The target is the catalytic chain of ferredoxin-thioredoxin reductase.

Target sequence, whose residues carry no prefix: MKKQNLVSFPENLEAMRKFSETYAKRTGTFFCIDSSVTAVVIEGLARHKDQYGAPLCPCRHYEDKKAEISATYWNCPCVPMRERRECHCMLFLTPDNEFASDLQEIDKTTLTEQIS

Starting antibody Fv, with heavy (H:) and light (L:) chains each numbered sequentially: VH: QVQLVESGGGVVRPGRSLRLSCAASGFTDTDPEDNWVRQAPGKGLEWVAYIRPGVNLIYYRDSVKGRFTISRDDSKNTLYLQMNSLRTEDTAVYYCARLQYYYSKSLGKIVKSAVWGLGTTVTVSS VL: DIVMTQSPLSLSVTPGEPASISCRSSQSVLFANKFNFLDWYLQKPGHSPQLLIYLGSNRASGVPDRFSGSGSGTEYTLKISRVEAEDVGVYYCMQSLQGPRTFGQGTKLEIK

In silico complex, binder last:
Amino acid sequence: MKKQNLVSFPENLEAMRKFSETYAKRTGTFFCIDSSVTAVVIEGLARHKDQYGAPLCPCRHYEDKKAEISATYWNCPCVPMRERRECHCMLFLTPDNEFASDLQEIDKTTLTEQIS
Amino acid sequence: QVQLVESGGGVVRPGRSLRLSCAASGFTDTDPEDNWVRQAPGKGLEWVAYIRPGVNLIYYRDSVKGRFTISRDDSKNTLYLQMNSLRTEDTAVYYCARLQYYYSKSLGKIVKSAVWGLGTTVTVSS
Amino acid sequence: DIVMTQSPLSLSVTPGEPASISCRSSQSVLFANKFNFLDWYLQKPGHSPQLLIYLGSNRASGVPDRFSGSGSGTEYTLKISRVEAEDVGVYYCMQSLQGPRTFGQGTKLEIK
């Protein structure tokens, strides 16, 4: 019935969109000028949360995702982001980063169009 | 065509003030990043200040902090540099520059935009 | 501050011959393991600077393909495959990863 991944959005897509807006505003960071980068990362976070119960960073290869999730280091917001404001996925950009837009909100329609 | 034109340079004694202007025309960006870069006679380029109002970013190099103020009047499409307490080491050609990345829909990728003015000369001497 | 160090500081080249300019940064200017925030500028005599290369290796609009940029992290190179008379001027590398944005000292290119 729901075995066709190609036609369904992740259940946690809206939750990850809202988390991302909240975290960007709280930390004074901004989304990428290429909104397709933002969309792909949020989709990846949402799918990891659906599959594994945690928003493991989607921009890295892991040999054992369950072990990485238990270790928490790469669960978004990851340790590099929390400690150094260093997001390897380009989801949260400091304002002096030339790839930063001036946006801290993610339009729902734009998000769904860019991951379809 | 896009253009940046500086004005307001001149010869002044140490301790005095000058206000540089940079008039922008032909641009369609909504959150431009504007820069002042200077070059002392016979020397290299030195970044002085930049402003990006959409993210509340203003930066000054340490040697001018507290003396120089960068601002932008969007209604006039004009960038300013107010230079107070001028010193002889501030003698330079001052360039304004609009340098930023943007997403190009036509090219399908991020591109760097780079537009420089012709410069205005500031001489600080006794 | 990230210090940018160029070498050589002066270069004299016979027309038609290649040229190579190095730039080293005191810290990595590679972002997200993908993007080198390293530009190359040319300032021709009597002119304002013009962008040649951005993000380490991308030619700016209108820049001839005899110019190429390479490198990553802390070491970058600008190459000119065949120098022409119009290439005379001072070449600067510049990092834009962190404030303050900083230039190298410049490399003056002259024709023999």

All structures and binding outcomes here are computed predictions, not experimental measurements.

## Variant 1: H:Y50H

The binder carrying H:Y50H is predicted to bind far less well than the starting sequence, our first working design. H:Y50, in CDR-H2, only grazes target D96, yet with histidine the binder cannot be placed reliably. So slight a contact does not explain the loss; the tyrosine may instead support the neighbouring binder loops.

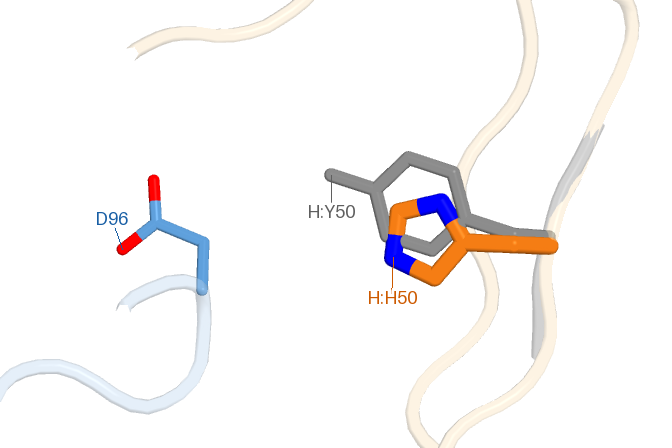
H:Y50H laid onto the earlier pose near target D96, with the old side chain gray, the new one orange and the target blue. Throughout, dashed lines are the polar contacts of just the one model drawn; the text follows the consensus of the predictions, so the two can differ.

## Variant 2: H:Y101H

Predicted affinity following H:Y101H falls sharply against the working design. H:Y101, in CDR-H3, rests against target E98 and F99, while the variant has no dependable pose. Histidine is plausibly too polar to sit well beside the target's phenyl ring.

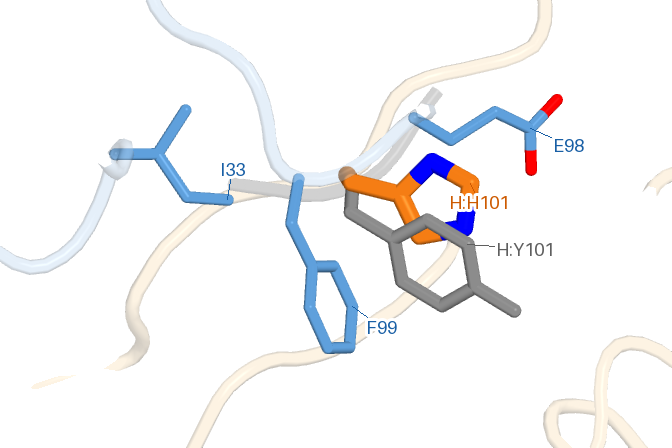
H:Y101H laid onto the earlier pose, with target I33, E98 and F99.

## Variant 3: L:F35H + L:F37V

Within CDR-L1, L:F35H + L:F37V lowers predicted affinity. L:F35 covers target M90 and F99, and L:F37 meets N97 and F99; after the edits, the binding mode is uncertain. Thinner hydrophobic cover around F99 is a likely cause, though neither edit can be blamed alone.

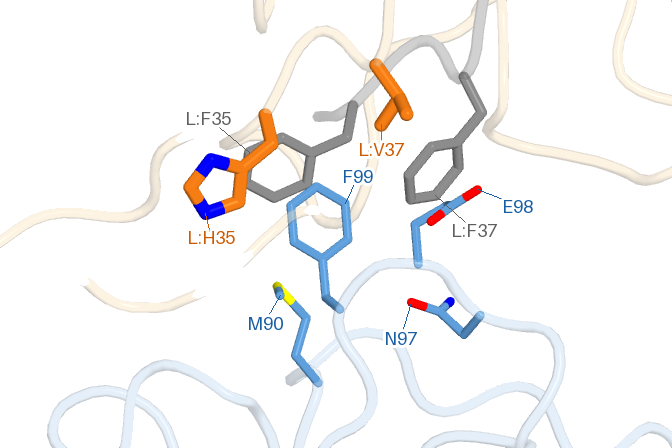
L:F35H + L:F37V with target M90, N97, E98 and F99.

## Variant 4: H:R52K

With H:R52K, the binder falls far short of the working design in modelled binding. H:R52, in CDR-H2, hydrogen-bonds to the backbone of target A100. Lysine keeps the charge but yields no trustworthy pose, suggesting that arginine's reach and several hydrogen-bond donors matter. The starting sequence remains the working design.

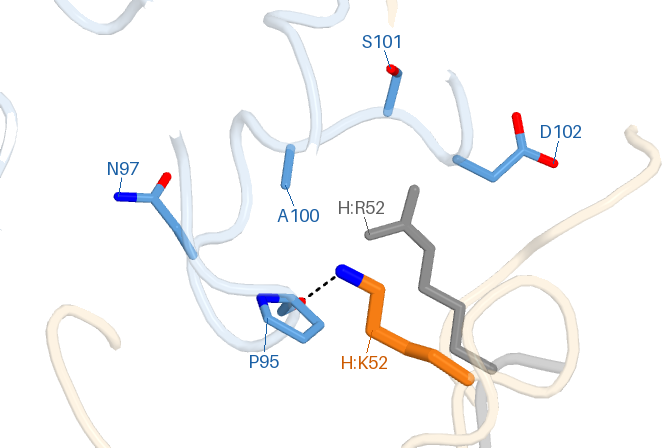
H:R52K with target P95, N97, A100, S101 and D102.

## Variant 5: L:G99F

Computed affinity following L:G99F rises greatly. In CDR-L3, glycine hardly reaches target D96, whereas phenylalanine lies against it. Elsewhere, H:Y59 now meets D96, H:D31 meets D102, and H:R52 hydrogen-bonds to the P95 backbone. The ring probably fills a gap and helps seat the target loop against both chains. This variant becomes the working design.

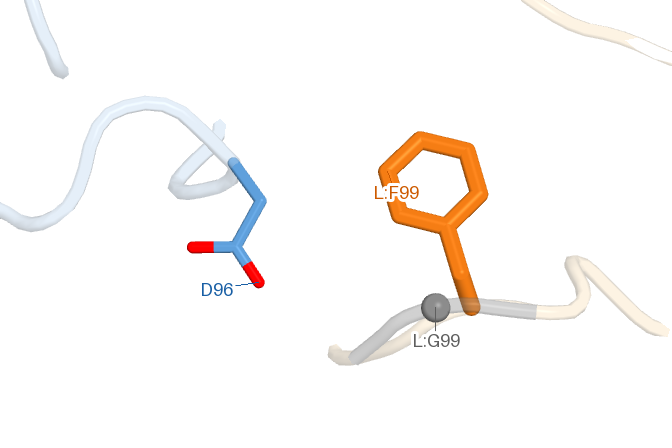
L:G99F beside target D96.

## Variant 6: H:P32K + L:F37L

The H:P32K + L:F37L pair greatly reduces predicted affinity. Neither proline nor lysine at H:32, in CDR-H1, holds a steady target contact, and L:L37 touches target E98 and F99 as the phenylalanine does. The contacts therefore leave the loss unexplained. Removing proline may loosen its loop, or leucine may fit less snugly.

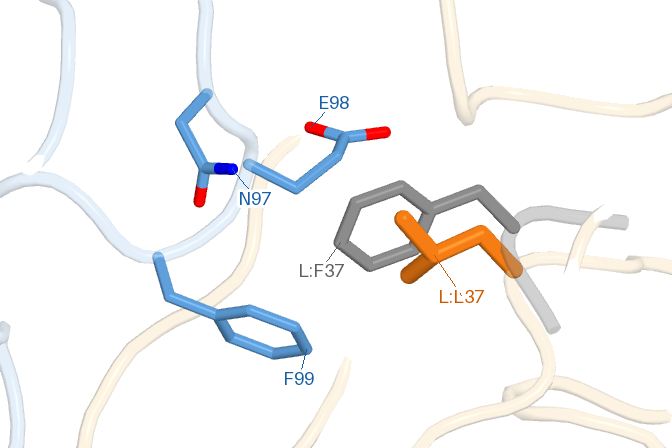
L:F37L with target N97, E98 and F99.

## Variant 7: H:G54S

The binder carrying H:G54S outperforms the working design in predicted binding. This CDR-H2 glycine has no lasting contact with the target, but serine reaches D102, and H:R52 gains a hydrogen bond to the S101 backbone. A small polar side chain seems to suit the aspartate, and may also steady the binder loop. The edit joins L:G99F in the working design.

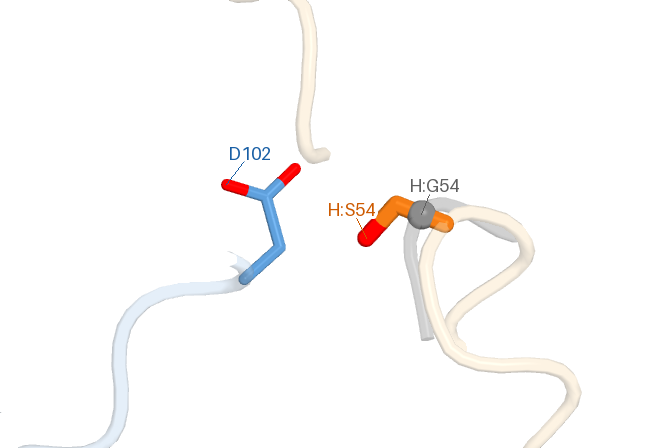
H:G54S beside target D102.

## Variant 8: H:Y102F + L:F37M

Predicted affinity following H:Y102F + L:F37M is roughly maintained. Either ring at H:102, in CDR-H3, only brushes target I33, so the hydroxyl appears to matter little. L:M37 keeps the contacts with E98 and F99, perhaps because flexible, nonpolar methionine adapts to the space the ring leaves. Neither edit is carried forward.

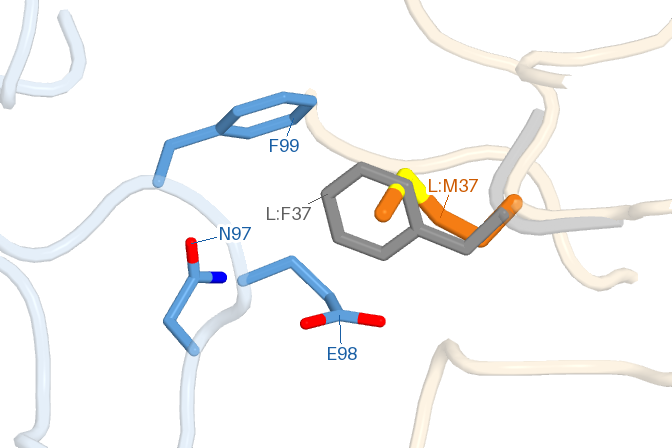
L:F37M with target N97, E98 and F99.

## Variant 9: H:Y101L + L:S96Y

Together, H:Y101L + L:S96Y leave modelled affinity about the same. H:L101 still lies against target E98 and F99 and adds a backbone hydrogen bond to E98. In CDR-L3, L:Y96 touches E98 but loses serine's hydrogen bond to it, while L:F37 shifts from E98 to N97. Gains and losses may cancel, and in this pairing H:101 apparently needs no aromatic ring. The working design is unchanged.

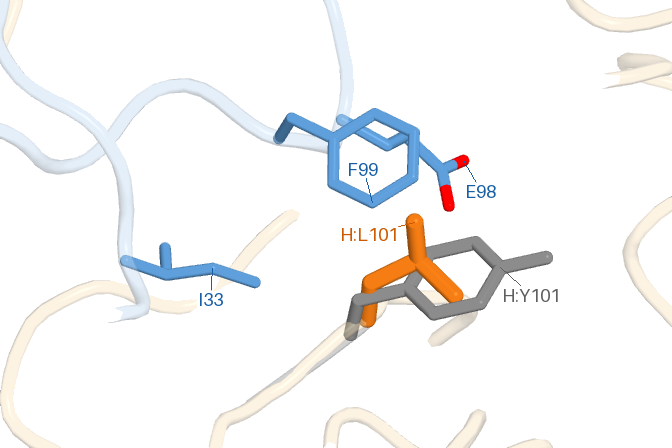
H:Y101L with target I33, E98 and F99.

## Variant 10: L:F37V + L:S96Y

Carrying L:F37V + L:S96Y, the binder is predicted to bind much more weakly than the working design. The pose changes: L:37 leaves target E98 and F99, L:96 leaves E98, and both meet target H61. Since L:S96Y is tolerated in variant 9 and valine also features in variant 3, suspicion falls on valine being too short, although no variant isolates it.

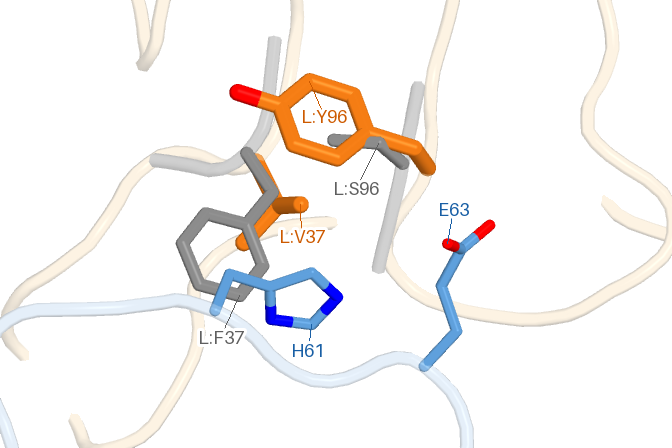
L:F37V + L:S96Y near target H61 and E63, with the old binder laid onto the new pose.

## Variant 11: H:D31N

Computed affinity following H:D31N stays near that of the working design. H:D31, in CDR-H1, touches target D102 despite their like charges. Asparagine removes the repulsion and hydrogen-bonds to D102, but H:R52 loses its bond to the S101 backbone, which may offset the benefit. The edit is not kept.

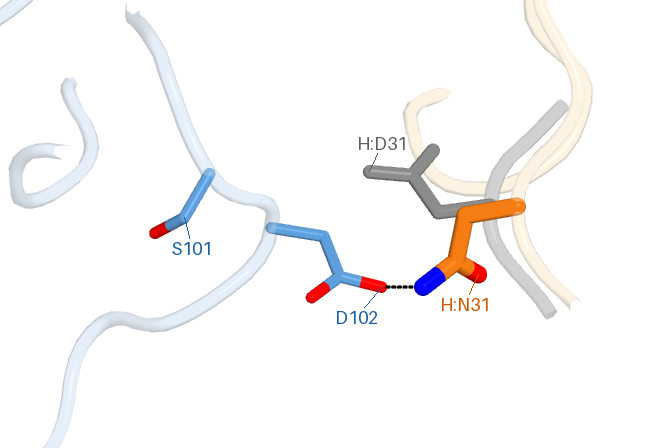
H:D31N with target S101 and D102.

## Variant 12: L:L55F

Within CDR-L2, L:L55F decreases predicted affinity. Both side chains lean on target F99, so the contacts alone give no reason. The larger, rigid ring may crowd a spot that other binder residues already surround. Leucine stays.

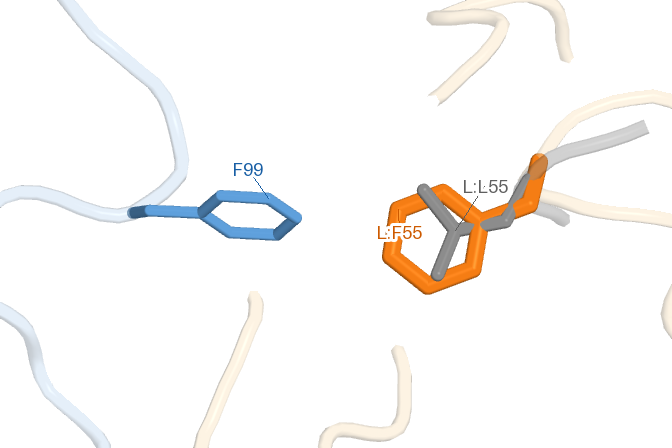
L:L55F beside target F99.

## Variant 13: H:E33R + H:Y101F

The binder with H:E33R + H:Y101F surpasses the working design in modelled binding. H:E33, in CDR-H1, puts a negative charge near target E98. Arginine reverses that charge, lies along E98 and hydrogen-bonds to the backbone of N97 and A100. H:F101 keeps the tyrosine's contacts with E98 and F99. The new bonds offer a plausible explanation, but the two edits are not tested apart. Both enter the working design.

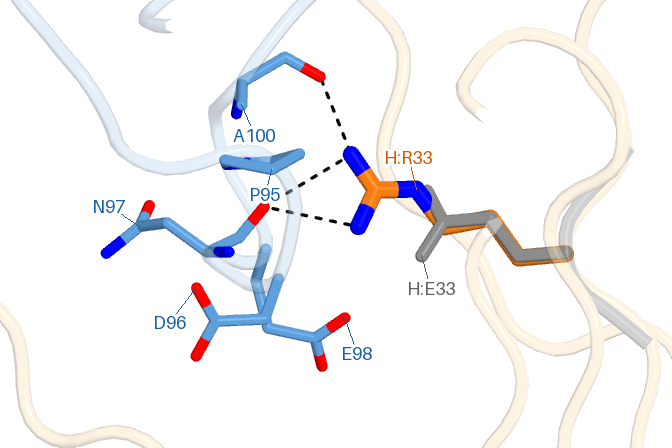
H:E33R with target P95, D96, N97, E98 and A100.

## Variant 14: L:F35I

Expected affinity following L:F35I is about unchanged. Isoleucine keeps the phenylalanine's contact with target F99 but gives up M90, and H:S54 loses touch with D102. Nonpolar contact with F99 may be the main job of this CDR-L1 position. The working design retains phenylalanine.

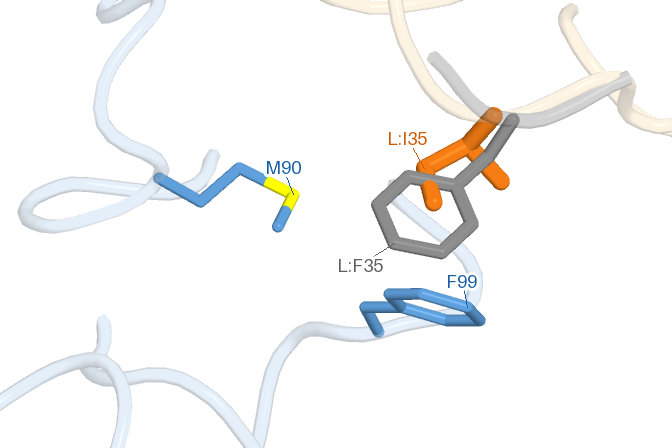
L:F35I with target M90 and F99.

## The resulting design

The best design carries H:E33R + H:G54S + H:Y101F + L:G99F and is predicted to bind far better than the start.

Its sequence: VH: QVQLVESGGGVVRPGRSLRLSCAASGFTDTDPRDNWVRQAPGKGLEWVAYIRPSVNLIYYRDSVKGRFTISRDDSKNTLYLQMNSLRTEDTAVYYCARLQFYYSKSLGKIVKSAVWGLGTTVTVSS VL: DIVMTQSPLSLSVTPGEPASISCRSSQSVLFANKFNFLDWYLQKPGHSPQLLIYLGSNRASGVPDRFSGSGSGTEYTLKISRVEAEDVGVYYCMQSLQFPRTFGQGTKLEIK

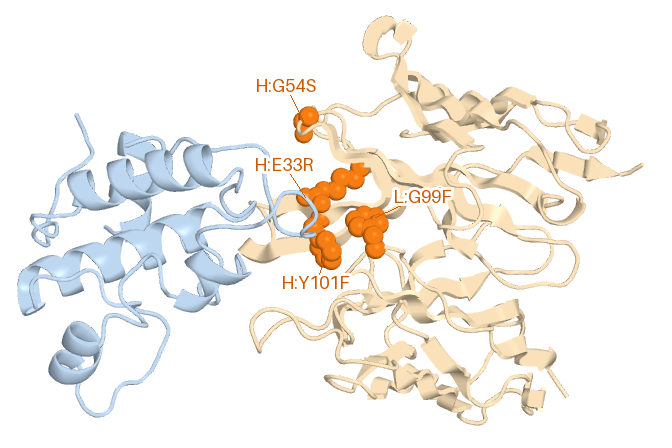
The whole final complex, with the target pale blue, the binder pale orange and the side chains that differ from the start as orange spheres.

## What this target wants

The predictions favor a binder that grips the acidic target loop from P95 to D102 and surrounds its F99 with nonpolar side chains. That cover comes from H:F101, H:I110, L:F31, L:F35, L:F37 and L:L55. It need not all be aromatic: isoleucine is tolerated at L:35, as are leucine at H:101 and methionine at L:37 within paired edits.

Around target E98, the favored design supplies positive charge and hydrogen bonds. H:K112 and L:R101 form salt bridges with it, L:S96 hydrogen-bonds to it, and arginines at H:33 and H:52 hold the loop's backbone. The predictions also favor side chains where glycine falls short: phenylalanine at L:99 against D96, and serine at H:54 against D102.

They disfavor histidine at H:50 or H:101, lysine at H:52 and phenylalanine at L:55. L:F37V, L:F37L, L:F35H and H:P32K also call for caution, though their predicted losses come only from paired edits.